Student: What stands out at this site on the target, a bacterial cupin type-1 domain-containing protein?

Tutor: A lysine on a strand, flanked by small polar and hydrophobic residues. Its long carbon stem can support a ring, while its charged tip can pair with an acid. Every structure and binding outcome here is a model's prediction, with nothing measured.

Student: Here is the target: MLNVLQGIPYQAEGMGKRKLVDEKHLLVMQIALRAGQAVPQHNANSNVHLLVLSGEVTVTIDNDGHMLKQGDLLAVAFKSAMSIKNIGAQEATFLVIKTPNPCEMQK

And the starting nanobody: QVQLQESGGGLVQPGGSLRLSCAASGSTAGVLFLGWYRQPPGKQREWVATIIGKSLKVYADSVKGRFAISRDNAKNTVYLQMNDLKPEDTAVYYCNAFSGGEDSWGQGTQVTVSS

Numbering is sequential along each chain, not an antibody scheme. The first trial is F98Y, in the binder's CDR3, where Phe98 rests against the target's Ala38 and Lys85. What happens?

Tutor: It ranks lower, so the starting design stays the reference. The variant cannot be placed reliably. The added hydroxyl may be hard to accommodate, but there are no contacts to confirm that.

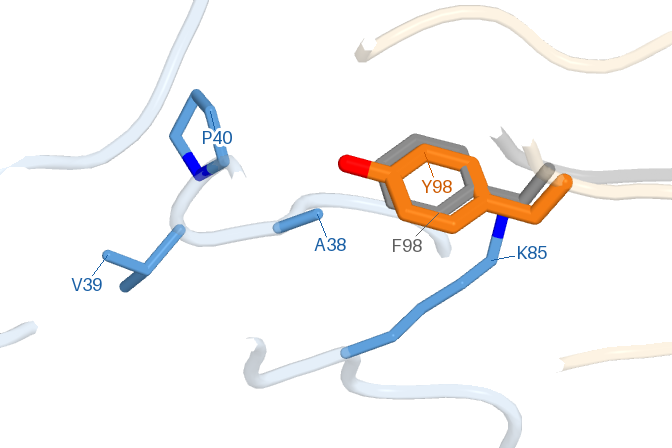
F98Y near the target's Ala38, Val39, Pro40 and Lys85, with the old side chain gray, the new one orange and target residues blue. Dashes in these pictures mark polar contacts in a single prediction; the text goes by what most predictions agree on, which may be fewer bonds.

Student: And V58M? The binder's Val58, in CDR2, touches the target's Met67.

Tutor: The change is predicted to be harmless, but no gain, and is not kept. Methionine also reaches the target's Thr58 and Ile87, so extra contact alone is apparently not enough.

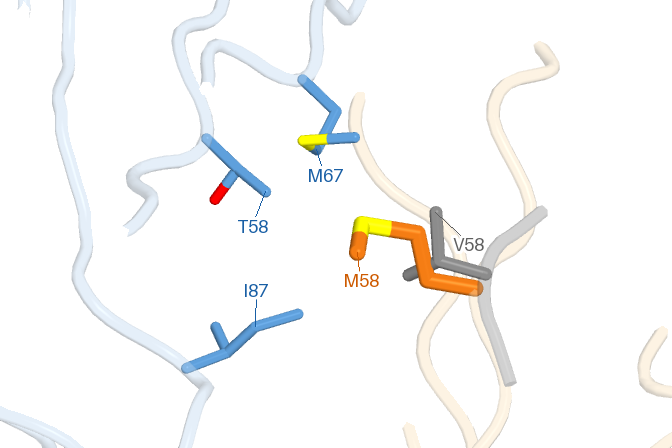
V58M with the target's Thr58, Met67 and Ile87.

Student: Take F33Y+K54R+L56I+N96R. Phe33, in CDR1, meets the target's Thr60 and Lys85. In CDR2, Lys54 makes a backbone hydrogen bond to Asn63, and Leu56 lies against Gly65 and His66. Asn96, in CDR3, grazes Lys85.

Tutor: The predicted effect is strongly negative, and the binding position becomes uncertain. Arginine near the target's Lys85 could be repelled, though no single change can be blamed.

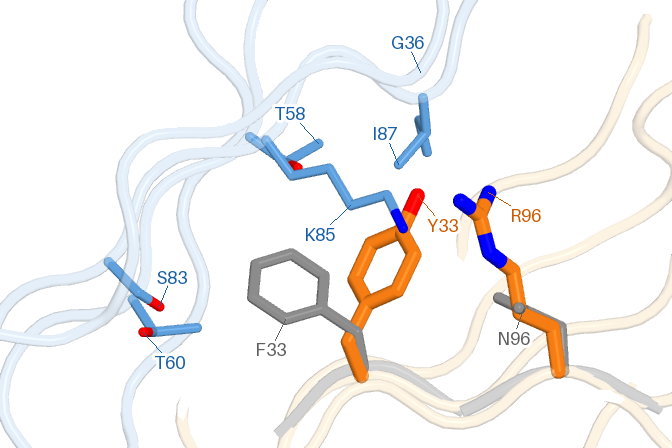
F33Y and N96R, laid onto the reference pose, near the target's Thr58, Thr60, Lys85 and Ile87.

Student: What about F33N+T50S+L56V+F98L? Phe33, Leu56 and Phe98 have the contacts we described, and Thr50, in CDR2, brushes the target's Ile87.

Tutor: That ranks far lower, with no dependable pose. Both rings beside the target's Lys85 go and the other side chains shrink, so the combined loss of hydrophobic surface is a plausible cause.

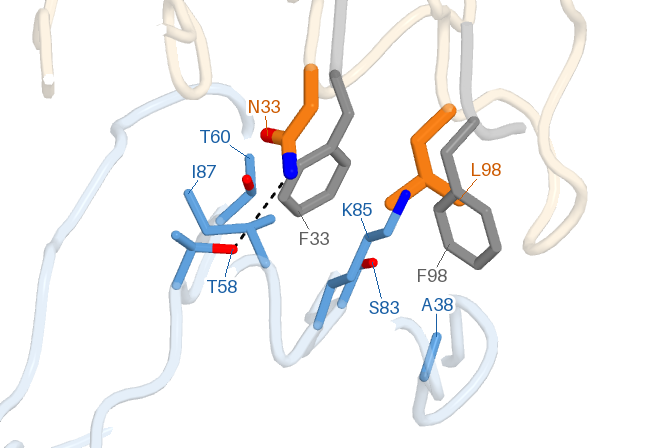
F33N and F98L near the target's Ala38, Thr60, Lys85 and Ile87.

Student: How does F98W fare, replacing the ring against the target's Ala38 and Lys85?

Tutor: It ranks far higher and becomes the reference. Trp98 keeps those partners and adds Ser83. The binder's Phe33 gains Thr58 and Ile87, while its Leu32 trades Thr60 and Asn63 for Gln41. The broader indole probably covers the strand surface more fully and settles the neighbouring loop.

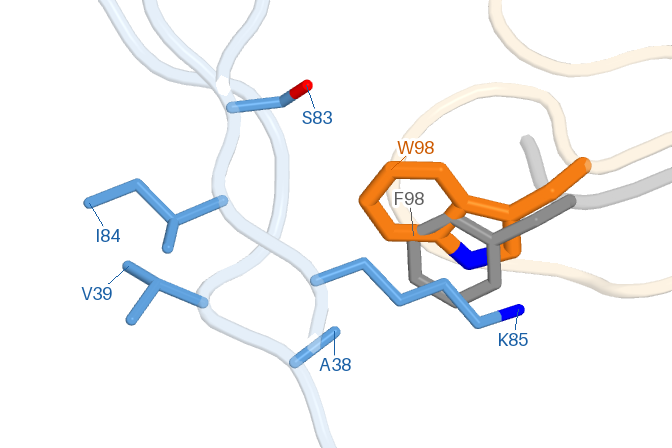
F98W with the target's Ala38, Ser83 and Lys85.

Student: Then W98Q, where Trp98 spans the target's Ala38, Ser83 and Lys85?

Tutor: It is predicted to be very harmful, leaving no trustworthy placement. Glutamine presumably offers neither a broad face for the lysine's stem nor a charge for its tip.

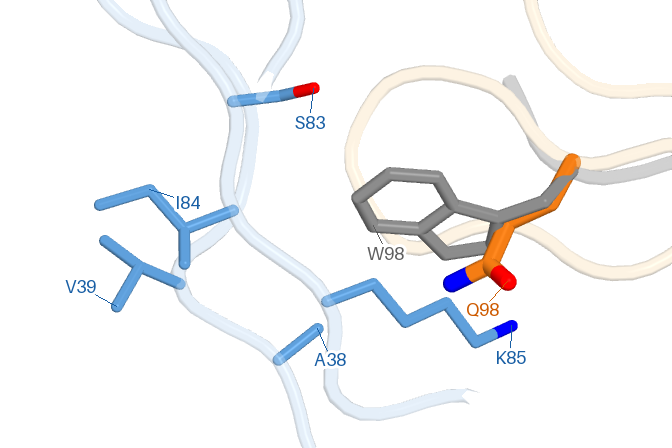
W98Q, laid onto the reference pose, near the target's Ala38, Ser83 and Lys85.

Student: In the reference, CDR3's Gly100 forms a backbone-to-backbone hydrogen bond with the target's Gln41. What does G100Y do?

Tutor: The variant ranks much lower. The bond disappears and tyrosine only skims Gln41. The binder's Leu32 shifts from Gln41 to Thr60, and Trp98 picks up Pro40. Glycine likely permits a close backbone approach that a bulky residue obstructs.

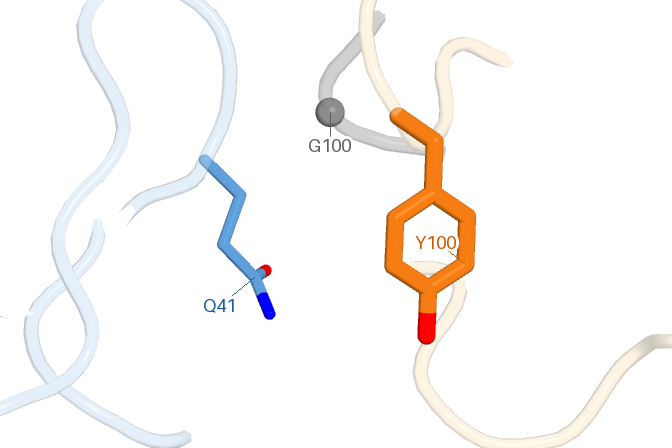
G100Y beside the target's Gln41.

Student: Consider L32S+F33R+W98E+G100N. Leu32 and Gly100 engage the target's Gln41, Phe33 covers Thr58, Thr60, Lys85 and Ile87, and Trp98 covers Ala38, Ser83 and Lys85.

Tutor: Together their predicted effect is heavily negative, and no clear arrangement emerges. Hydrophobic side chains turn polar or charged just as the glycine is lost, and their shares cannot be separated.

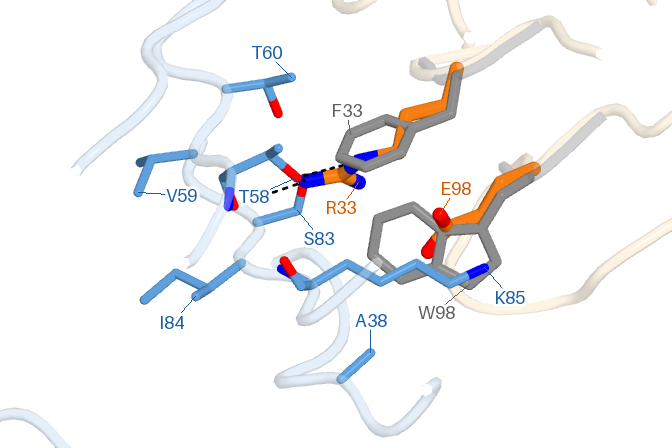
F33R and W98E near the target's Ala38, Thr58, Thr60, Ser83 and Lys85.

Student: What of V31I? Val31, in CDR1, has no lasting contact with the target.

Tutor: It is predicted to be helpful and joins the reference. Ile31 makes no stable contact either, so the interface does not explain the gain. An effect on the loop's shape is only a guess.

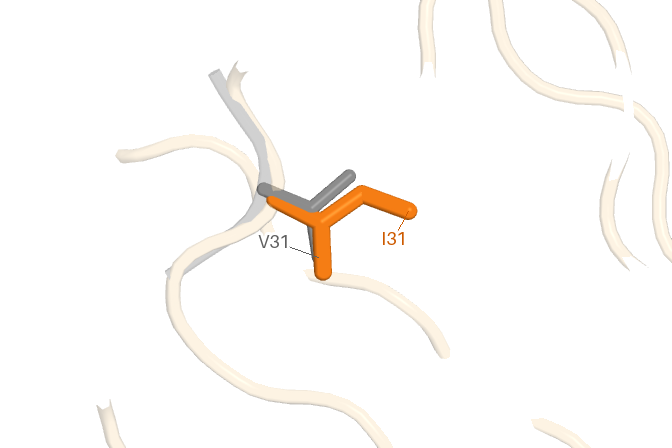
V31I, with no target residue close enough to be drawn.

Student: And D103E? CDR3's Asp103 forms a salt bridge with the target's Lys85.

Tutor: This ranks lower, so aspartate stays. Glutamate still makes the bridge, so the contacts leave the drop unexplained. Its longer, more flexible arm may cost more to hold in place.

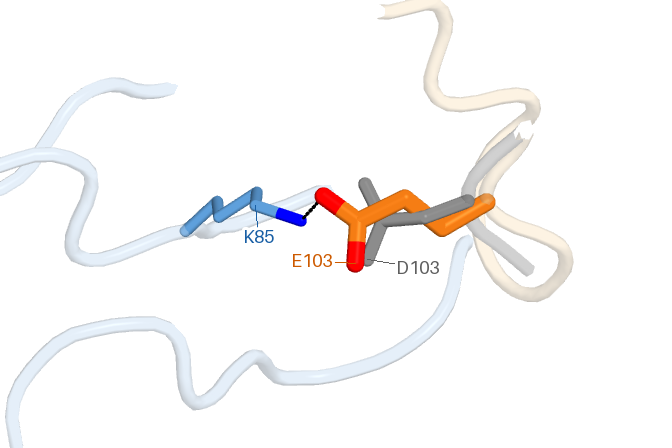
D103E with the target's Lys85.

Student: With Ile31 present, what does W98F do to the position facing the target's Ala38, Ser83 and Lys85?

Tutor: Here the predicted effect is strongly negative. Phenylalanine keeps Ala38 and Lys85 but misses Ser83. The binder's Phe33 also loses Ile87, and Gly100 loses its bond to Gln41, suggesting that tryptophan supports contacts beyond its own.

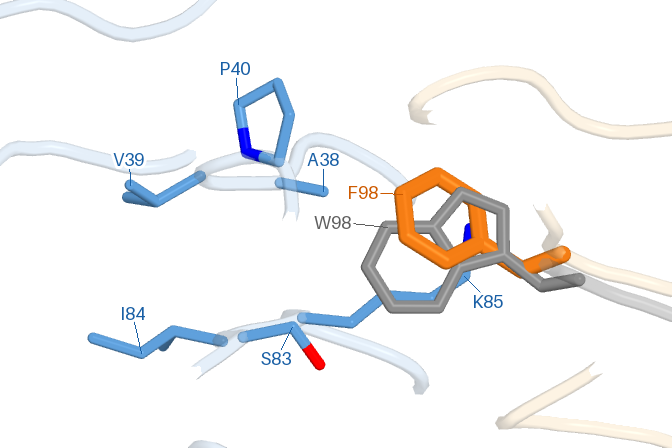
W98F with the target's Ala38, Ser83 and Lys85.

Student: Now L32S+G53T+L56H+G100W. Leu32 and Gly100 meet the target's Gln41, CDR2's Gly53 lightly touches Thr60, Asn63 and Gly65, and Leu56 rests on Gly65 and His66.

Tutor: The set is predicted to be very harmful, and its docking is unresolved. Losing Gly100 may be enough, given G100Y, but crowding at position 53 or losing the leucines could contribute.

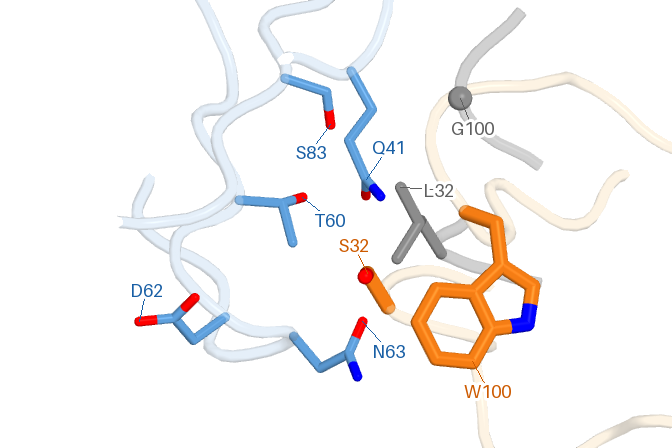
L32S and G100W near the target's Gln41, Thr60, Asn63 and Ser83.

Student: W98D puts an acid where the indole touches the target's Ala38, Ser83 and Lys85. How does it compare?

Tutor: It ranks lower, and tryptophan stays. Asp98 lies against Lys85 and forms a salt bridge with it, but gives up Ala38 and Ser83, while the binder's Phe33 loses Ile87. Charge pairing seems to replace only part of what the ring provides.

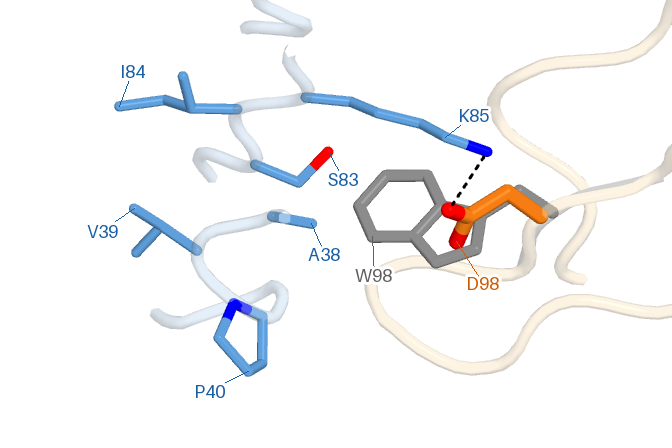
W98D with the target's Ala38, Ser83 and Lys85.

Student: What about I52V, in CDR2, where Ile52 sits against the target's Thr58 and Gly65?

Tutor: The predicted effect is positive, and the change enters the reference. Valine has the same partners, so the contacts give no clear reason. The smaller side chain may sit more comfortably on this patch.

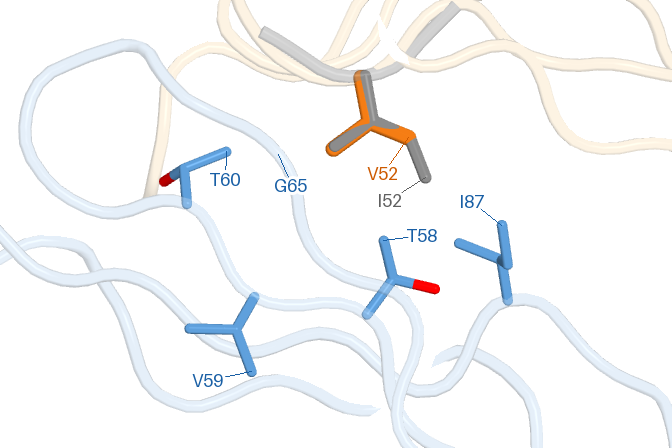
I52V with the target's Thr58 and Gly65.

Student: And W98F in this Val52 background, with Trp98 still on the target's Ala38, Ser83 and Lys85?

Tutor: It ranks lower, though less severely than before, and is dropped. Again the Ser83 contact goes, along with Phe33's hold on Ile87 and Gly100's bond to Gln41. The binder's Thr50 now settles against Ile87, perhaps compensating in part.

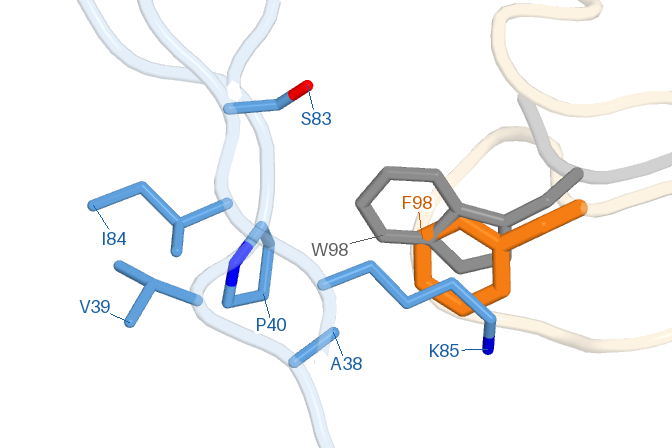
W98F in the Val52 background, with the target's Ala38, Ser83 and Lys85.

Student: Take A29S+F33L+S99T+E102R. Phe33 touches the target's Thr58, Thr60, Lys85 and Ile87. Ala29 in CDR1, and Ser99 and Glu102 in CDR3, make no consistent contact.

Tutor: The combination ranks higher and becomes the reference. Leu33 retains only Lys85, Thr99 grazes Gln41, and Ser29 and Arg102 have no regular partner. These contacts do not account for the gain, and no change can be credited alone. A ring at position 33 does appear dispensable in this setting.

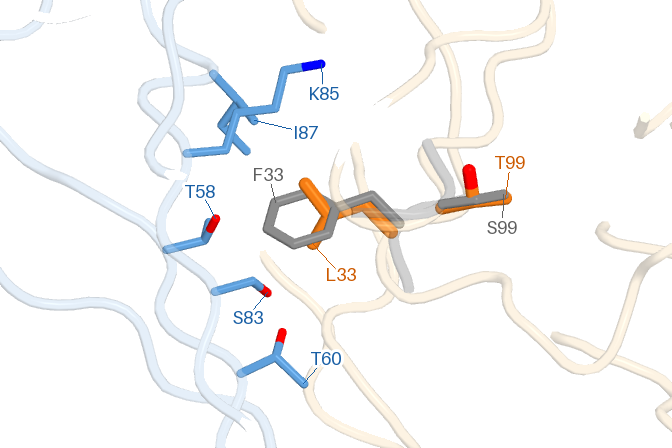
F33L and S99T near the target's Thr58, Thr60, Lys85 and Ile87.

Student: Which design comes out best overall?

Tutor: That one, carrying A29S+V31I+F33L+I52V+F98W+S99T+E102R. It ranks far higher than the start, and its interface is predicted with confidence.

Its sequence is: QVQLQESGGGLVQPGGSLRLSCAASGSTSGILLLGWYRQPPGKQREWVATIVGKSLKVYADSVKGRFAISRDNAKNTVYLQMNDLKPEDTAVYYCNAWTGGRDSWGQGTQVTVSS

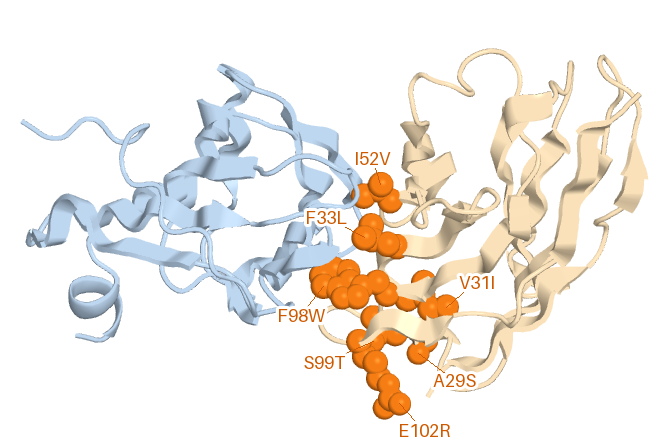
The whole final complex, with the target pale blue, the binder pale orange and side chains that differ from the start as orange spheres.

Student: So what does this target want from a binder?

Tutor: The predictions favor surrounding the target's Lys85. Use tryptophan at binder position 98, reaching Ala38 and Ser83 too, aspartate at 103 for the salt bridge, and a hydrophobic residue such as leucine at 33. Keep Gly100 for its backbone bond to Gln41, which the binder's Leu32 also touches.

Across the rest of the site, they favor hydrophobic cover: the binder's Val52 on Thr58 and Gly65, Leu56 on Gly65, His66 and Met67, Val58 on Met67, and framework Trp47 on Ile87. The binder's Lys54 adds a backbone bond to Asn63. Isoleucine is preferred at binder position 31, for unclear reasons.

They argue against tyrosine, phenylalanine, glutamine or aspartate at 98, bulk at 100, a longer acid at 103, and replacing several hydrophobic contact residues with polar ones at once.